# Interface variants of a minibinder against a RelE/ParE family toxin

The target was a type II toxin-antitoxin system RelE/ParE family toxin from Paenibacillaceae.

Target sequence: MNDVVFYETANGNSEVRKFIQDHNNKAVKGNKNSIALLDSFLYAVERYLDGMPHSSPLRKGVFELRFKLYRITYFIFNEKIVLLTVFRKKTKETPNQEIERAEERSKDWVRRCGK

Starting minibinder sequence: NGNTPAEIKRDFREARREVRRAEILLSLAKQEPGLAALMAAMIGAAEREVAKFERKNGIKIYPLFEGRIAFLERELKKIIEENA

Predicted complex (target, then binder):
Amino acid sequence: MNDVVFYETANGNSEVRKFIQDHNNKAVKGNKNSIALLDSFLYAVERYLDGMPHSSPLRKGVFELRFKLYRITYFIFNEKIVLLTVFRKKTKETPNQEIERAEERSKDWVRRCGK
Amino acid sequence: NGNTPAEIKRDFREARREVRRAEILLSLAKQEPGLAALMAAMIGAAEREVAKFERKNGIKIYPLFEGRIAFLERELKKIIEENA
Repeated sequence: MNDVVFYETANGNSEVRKFIQDHNNKAVKGNKNSIALLDSFLYAVERYLDGMPHSSPLRKGVFELRFKLYRITYFIFNEKIVLLTVFRKKTKETPNQEIERAEERSKDWVRRCGK
Repeated sequence: NGNTPAEIKRDFREARREVRRAEILLSLAKQEPGLAALMAAMIGAAEREVAKFERKNGIKIYPLFEGRIAFLERELKKIIEENA
């Protein structure tokens, strides 16, 4: 099974980790929307690992997971699923800006964590 | 105890999925220890789903998951202790 990891900047910051952490904090307080959101996120990752993905390719090795009104972009590097960005879906198509953010982070990860 | 083979396969997949969800969460909890409580809940859910399968179908499957569940519990303990 592939490990799932958060992309982190050189300073250890992670947009996706922050998003998951914030919803986990709400879920432990009983927030039903955050509980459902975390459930749907785990379901999406699990379905990907089973070869029936809730994801689609975006561009040049970047993909997105879909759950509720959110999308998480990711790429695969050294057999790990690296979660890059998270954004709320506002249009049918993923904005170029989000794809560019994901590509920039994937290149940064390879440069700093590449072997 | 008279479920069809197809229903038994579906129920087994459900139990296996809960174990997998806990394993997914382990990899994330290594980077974010605040997820330890959620991980603990998912391990418990996995144990309950395995027990539910056994009661419903009369088939013992806990040995298939015992090592994986024990590993998850040890790793959870490490995360809690290392970030206490």

All structures and effects on binding were predicted by computer rather than measured.

## Helix 1 and the adjoining face of helix 2

The first edit, arginine 17 to alanine in binder helix 1, was predicted to boost binding. The arginine had lain against target Glu46 and formed a salt bridge with it, whereas alanine only grazed it. Binder Arg20 took up a bridge to Glu46, and binder Arg21 lost its bridge to target Asp39 but reached target Leu42. Removing one of several clustered arginines may have let the others settle more favorably. This variant became the baseline.

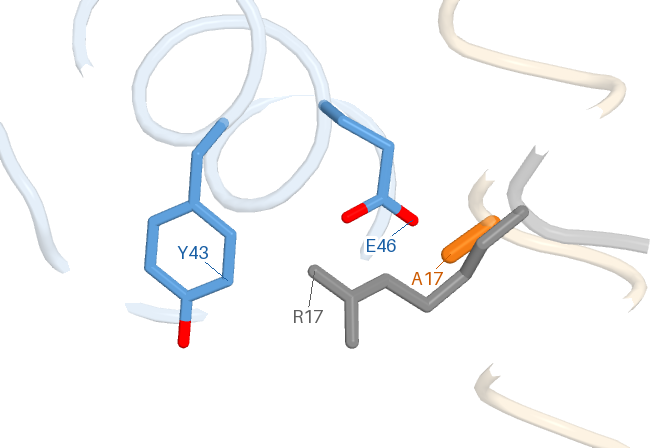
Binder arginine 17 to alanine, with the old side chain in gray, the new one in orange, and target Tyr43 and Glu46 in blue. Dashes in these pictures mark polar contacts in a single prediction; the text goes by what most predictions agree on, which may be fewer bonds.

Alanine 17 to lysine, combined with leucine 35 to glutamate in helix 2, scored far below the baseline. No reliable bound structure emerged. Binder Leu35 had rested on target Ile20 and Asn24, so placing a charge against the nonpolar isoleucine was a plausible cause, although the lysine could also have contributed.

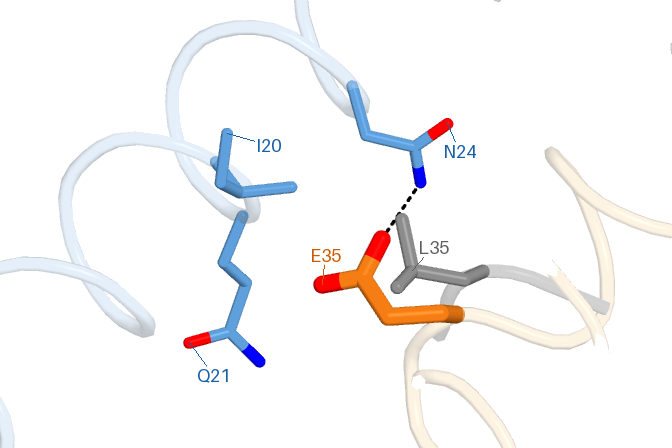
Binder leucine 35 to glutamate, shown with target Ile20, Gln21 and Asn24.

With alanine 17 to tyrosine and glutamine 31 to serine, both in helix 1, predicted affinity was much lower. The binder could not be placed with confidence. Its Gln31 had hydrogen-bonded to the backbone of target Val4 and Phe6, a distance serine was probably too short to span. That loss could not be separated from the effect of a bulky ring near target Glu46.

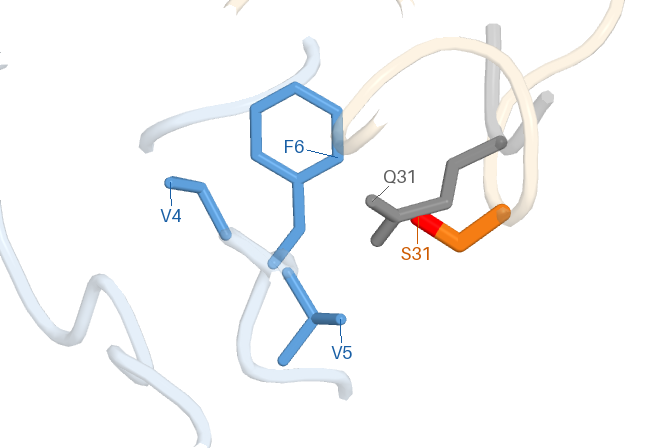
Binder glutamine 31 to serine beside target Val4, Val5 and Phe6.

Changing alanine 45 to arginine in helix 2 gave a higher predicted affinity. The alanine had made no consistent contact with the target, while the long, positively charged arginine formed a salt bridge with target Asp39. Pairing with this acidic residue probably explained the gain, and the edit was carried forward.

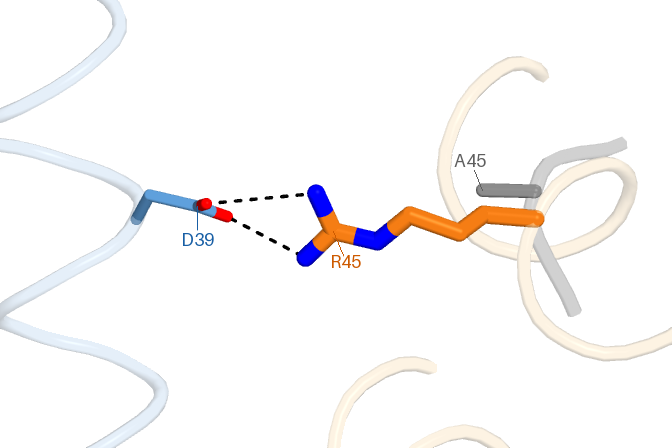
Binder alanine 45 to arginine, shown with target Asp39.

## Around the loop between helices 1 and 2

Glutamine 31 to phenylalanine and glycine 34 to tyrosine, on either side of the loop, were together predicted to diminish binding. Binder Phe31 still touched target Val5, but its ring could not reproduce the glutamine's hydrogen bonds to the target strand. Binder Tyr34 kept the backbone hydrogen bond to target Asn24 and leaned on target Arg17 and Gln21, while binder Glu32 exchanged its hold on Gln21 for a salt bridge to that arginine. The added packing apparently did not offset the lost hydrogen bonds.

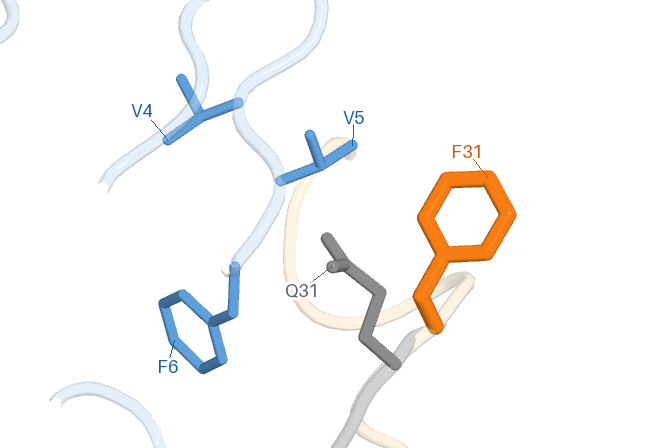
Binder glutamine 31 to phenylalanine next to target Val4, Val5 and Phe6.

A variant carrying glutamate 32 to aspartate, in the loop itself, scored far below the baseline. Aspartate preserved the charge, the contacts with target Arg17 and Gln21, and the hydrogen bond to Gln21, so local contacts did not explain the drop. Farther away, binder Ala17 and Arg21 lost packing against target Glu46, as did binder Leu25 against target Leu42. The shorter side chain may have kept its partners only by shifting helix 1.

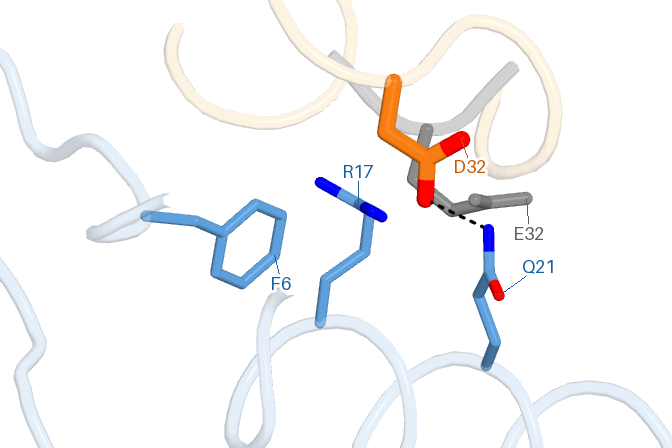
Binder glutamate 32 to aspartate, with target Phe6, Arg17 and Gln21.

Pairing glutamate 32 to asparagine with leucine 35 to valine was predicted to diminish binding sharply. The complex was too uncertain for new contacts to be assigned. Both side chains became shorter and one lost its charge, which may have loosened the fit along the target helix from Arg17 to Asn24.

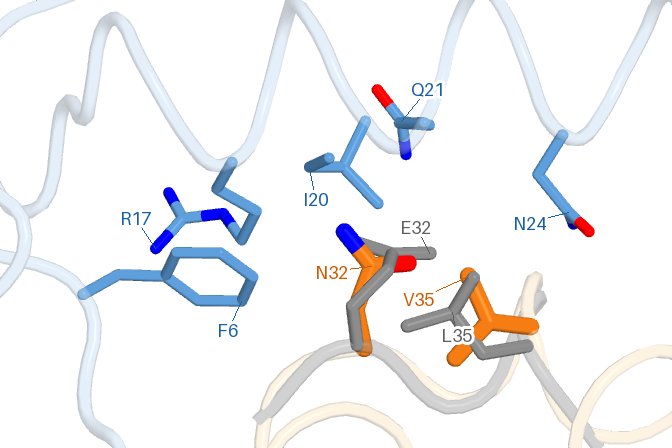
Binder glutamate 32 to asparagine and leucine 35 to valine, superimposed on the baseline pose near target Arg17, Ile20, Gln21 and Asn24.

Two helix 2 edits, glycine 34 to serine and methionine 42 to valine, together scored above the baseline. Binder Ser34 retained the backbone hydrogen bond to target Asn24, and binder Val42 only brushed target Leu42, against which the methionine had packed. Binder Glu32 also gained a salt bridge with target Arg17. That bridge, or a less flexible backbone without glycine, may have helped, but neither edit was tested alone. Both entered the baseline.

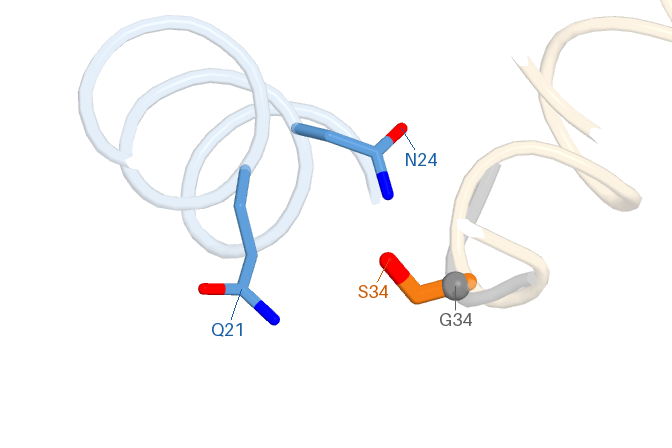
Binder glycine 34 to serine beside target Gln21 and Asn24.

## The periphery and the contact face of helix 1

Glutamate 73 to lysine in helix 3 left predicted affinity essentially unchanged. Neither side chain engaged the target consistently, which probably explained why the charge reversal was tolerated. The edit was not retained.

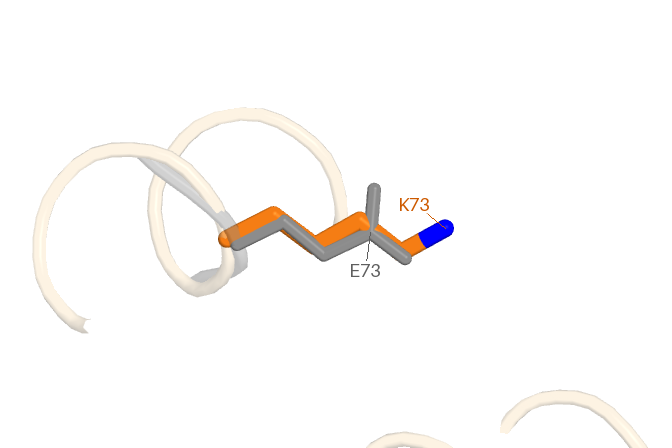
Binder glutamate 73 to lysine, with no target residue near enough to be drawn.

Predicted affinity was lower for arginine 13 to isoleucine together with serine 27 to aspartate, both in helix 1. Binder position 13 had no lasting target contact before or after. Binder Asp27 kept the hydrogen bond to the backbone of target Val4 and added packing, but it brought a negative charge close to target Asp3. Binder Glu23 also lost contact with target Met1. Repulsion was a likely cause, though an indirect effect of the isoleucine was not excluded.

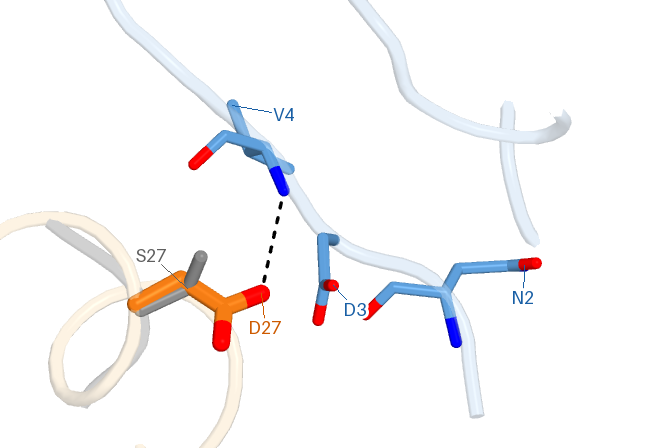
Binder serine 27 to aspartate, shown with target Asn2, Asp3 and Val4.

Arginine 21 to lysine in helix 1, made alongside valine 42 to glutamine in helix 2, was predicted to boost binding. Binder Arg21 had stretched across target Leu42, Tyr43 and Glu46, forming a salt bridge with the last. Lysine kept the first two contacts and paired with target Asp39 instead. Binder Gln42 had no regular partner on the target. Binder Ile24 gained contact with target Leu42, and the new arrangement seemingly outweighed the approach of binder Glu18 to the like-charged Asp39. Both edits were carried forward.

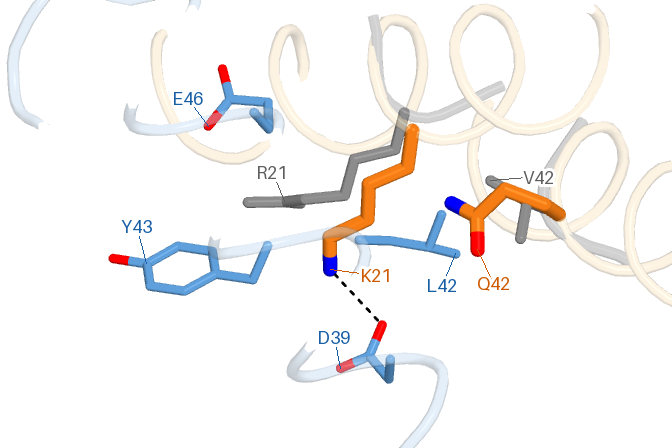
Binder arginine 21 to lysine and valine 42 to glutamine, with target Asp39, Leu42, Tyr43 and Glu46.

Reverting lysine 21 to arginine, with binder Gln42 still in place, gave a much lower predicted affinity. Arginine kept the bridge to target Asp39 and the packing on target Leu42 and Tyr43, and also touched target Glu46. Binder Gln31, however, lost its hydrogen bond to the backbone of target Val4 while gaining one to target Glu8. The comparison showed that lysine was preferred in this background, perhaps because the larger arginine displaced the helix, but the contacts did not account for the size of the effect.

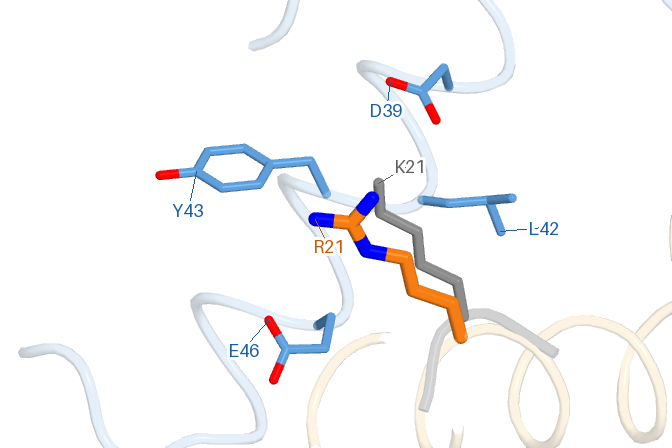
Binder lysine 21 to arginine among target Asp39, Leu42, Tyr43 and Glu46.

## The nonpolar contacts and the amino terminus

Leucine 35 to tryptophan in helix 2 scored far below the baseline. The indole kept the leucine's contacts with target Ile20 and Asn24, reached target Leu38 and hydrogen-bonded to target Gln21. Meanwhile, binder Leu28 lost target Phe41, and binder Gln31 lost both its packing and its hydrogen bond at target Phe6. The large ring appeared to gain local contacts at the cost of prying helix 1 away.

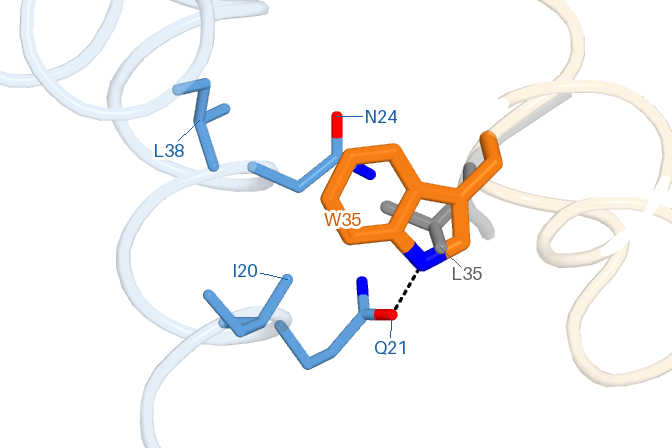
Binder leucine 35 to tryptophan, with target Ile20, Gln21, Asn24 and Leu38.

In helix 1, leucine 28 to tyrosine was predicted to diminish binding severely. No dependable binding mode was found. The leucine had nestled among target Val4, Phe6 and Phe41, a nonpolar site that probably could not accommodate a longer, rigid ring with a polar hydroxyl.

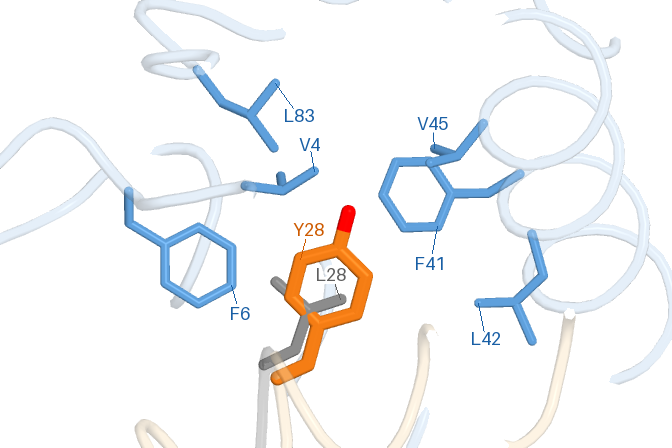
Binder leucine 28 to tyrosine, with target residues including Val4, Phe6 and Phe41.

Threonine 4 to serine, in the binder's amino-terminal loop, scored about level with the baseline. Neither residue made sustained contact with the target, so the missing methyl group presumably mattered little. Threonine was kept.

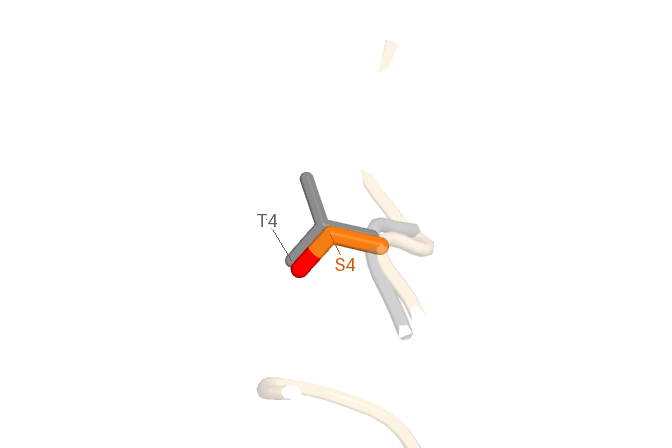
Binder threonine 4 to serine, too far from the target for any of its residues to appear.

## Helix 1 opposite target Leu42

Combining lysine 21 to aspartate with leucine 25 to methionine made predicted affinity far lower. The binder's placement became uncertain. An aspartate in place of the lysine would be expected to turn attraction to target Asp39 into repulsion. The more flexible methionine may also have disturbed packing against target Leu42, and the two effects were not separated.

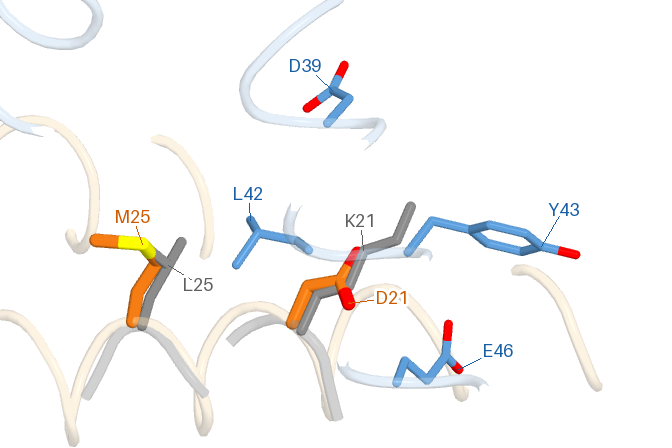
Binder lysine 21 to aspartate and leucine 25 to methionine, near target Asp39, Leu42, Tyr43 and Glu46.

The single edit isoleucine 24 to glutamate was predicted to diminish binding greatly. Binder Ile24 had contacted target Met1, Leu42, Val45, Glu46 and Leu49. Glutamate added a hydrogen bond to the Glu46 backbone but gave up Met1 and Leu49, and binder Gln31 lost its bond to target Val4. Burying a carboxylate in a largely nonpolar patch, beside another acid, was probably costly.

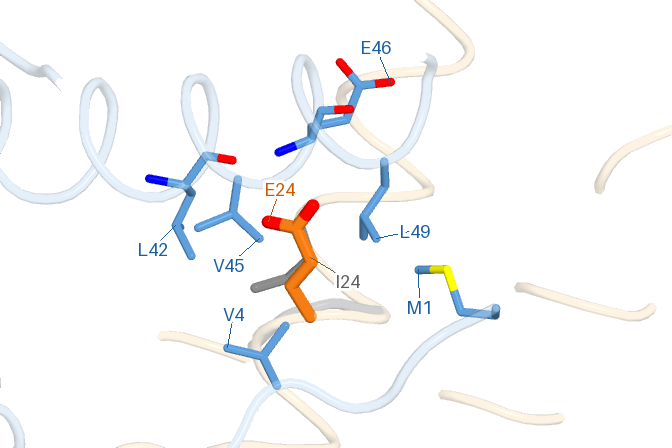
Binder isoleucine 24 to glutamate, with target Met1, Val4, Leu42, Val45, Glu46 and Leu49.

With leucine 25 to phenylalanine, the design scored below the baseline. Both side chains rested against target Leu42, but binder Leu38 moved from target Leu38 to target Asn24 and Val28. The bulkier ring may have nudged helix 2 into a less favorable position.

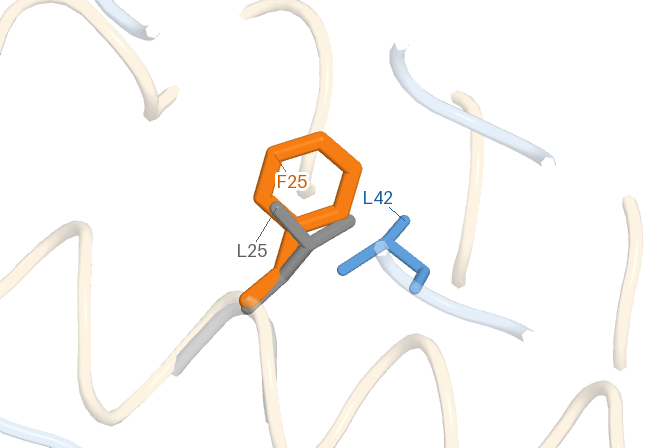
Binder leucine 25 to phenylalanine beside target Leu42.

## The interface as a whole

The best design scored far above the starting one. It carried arginine 17 to alanine, arginine 21 to lysine, glycine 34 to serine, methionine 42 to glutamine (by way of valine) and alanine 45 to arginine.

Final minibinder sequence: NGNTPAEIKRDFREARAEVRKAEILLSLAKQEPSLAALMAAQIGRAEREVAKFERKNGIKIYPLFEGRIAFLERELKKIIEENA

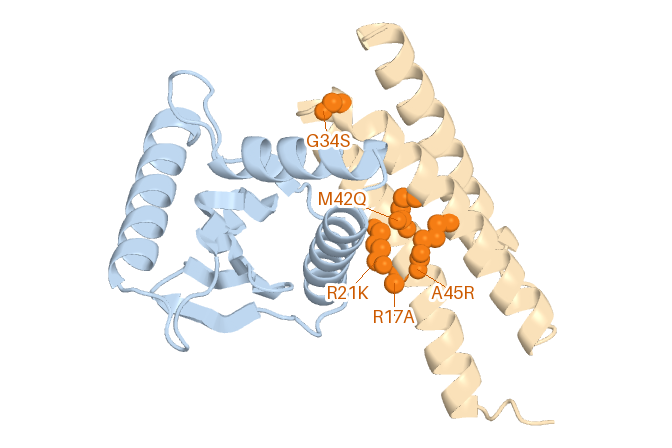
The final complex, with the target in pale blue, the binder in pale orange and the side chains that differ from the start as orange spheres.

The predictions favored a core of medium-sized aliphatic side chains. Binder Ile24 covered the patch around target Val45 and Leu49, binder Leu25 met target Leu42, binder Leu28 sat among target Val4, Phe6 and Phe41, and binder Leu35 lay on target Ile20. Every variant that put an aromatic or acidic residue at one of these positions had lower predicted affinity, even when it added contacts.

Around that core, the predictions favored polar groups of suitable reach. Binder Ser27 and Gln31 hydrogen-bonded to the backbone of the target strand, and glutamate was strongly preferred to aspartate at binder position 32, opposite target Arg17 and Gln21. Binder position 34 engaged target Asn24 through its backbone, and a small residue sufficed there.

Opposite target Asp39, Glu46 and Asp50, the predictions favored selectively placed positive charge, supplied in the final model by binder Arg16, Arg20 and Lys21. Arginine at binder position 45 helped when introduced, although its salt bridge was not among the final contacts. Elsewhere on the binder, arginine scored below alanine at position 17 and far below lysine at position 21. Overall, the predictions favored keeping the aliphatic core free of charge and extra bulk, leaving binder Gln31 and Glu32 unshortened, and avoiding new acidic residues opposite target Asp3 or Asp39.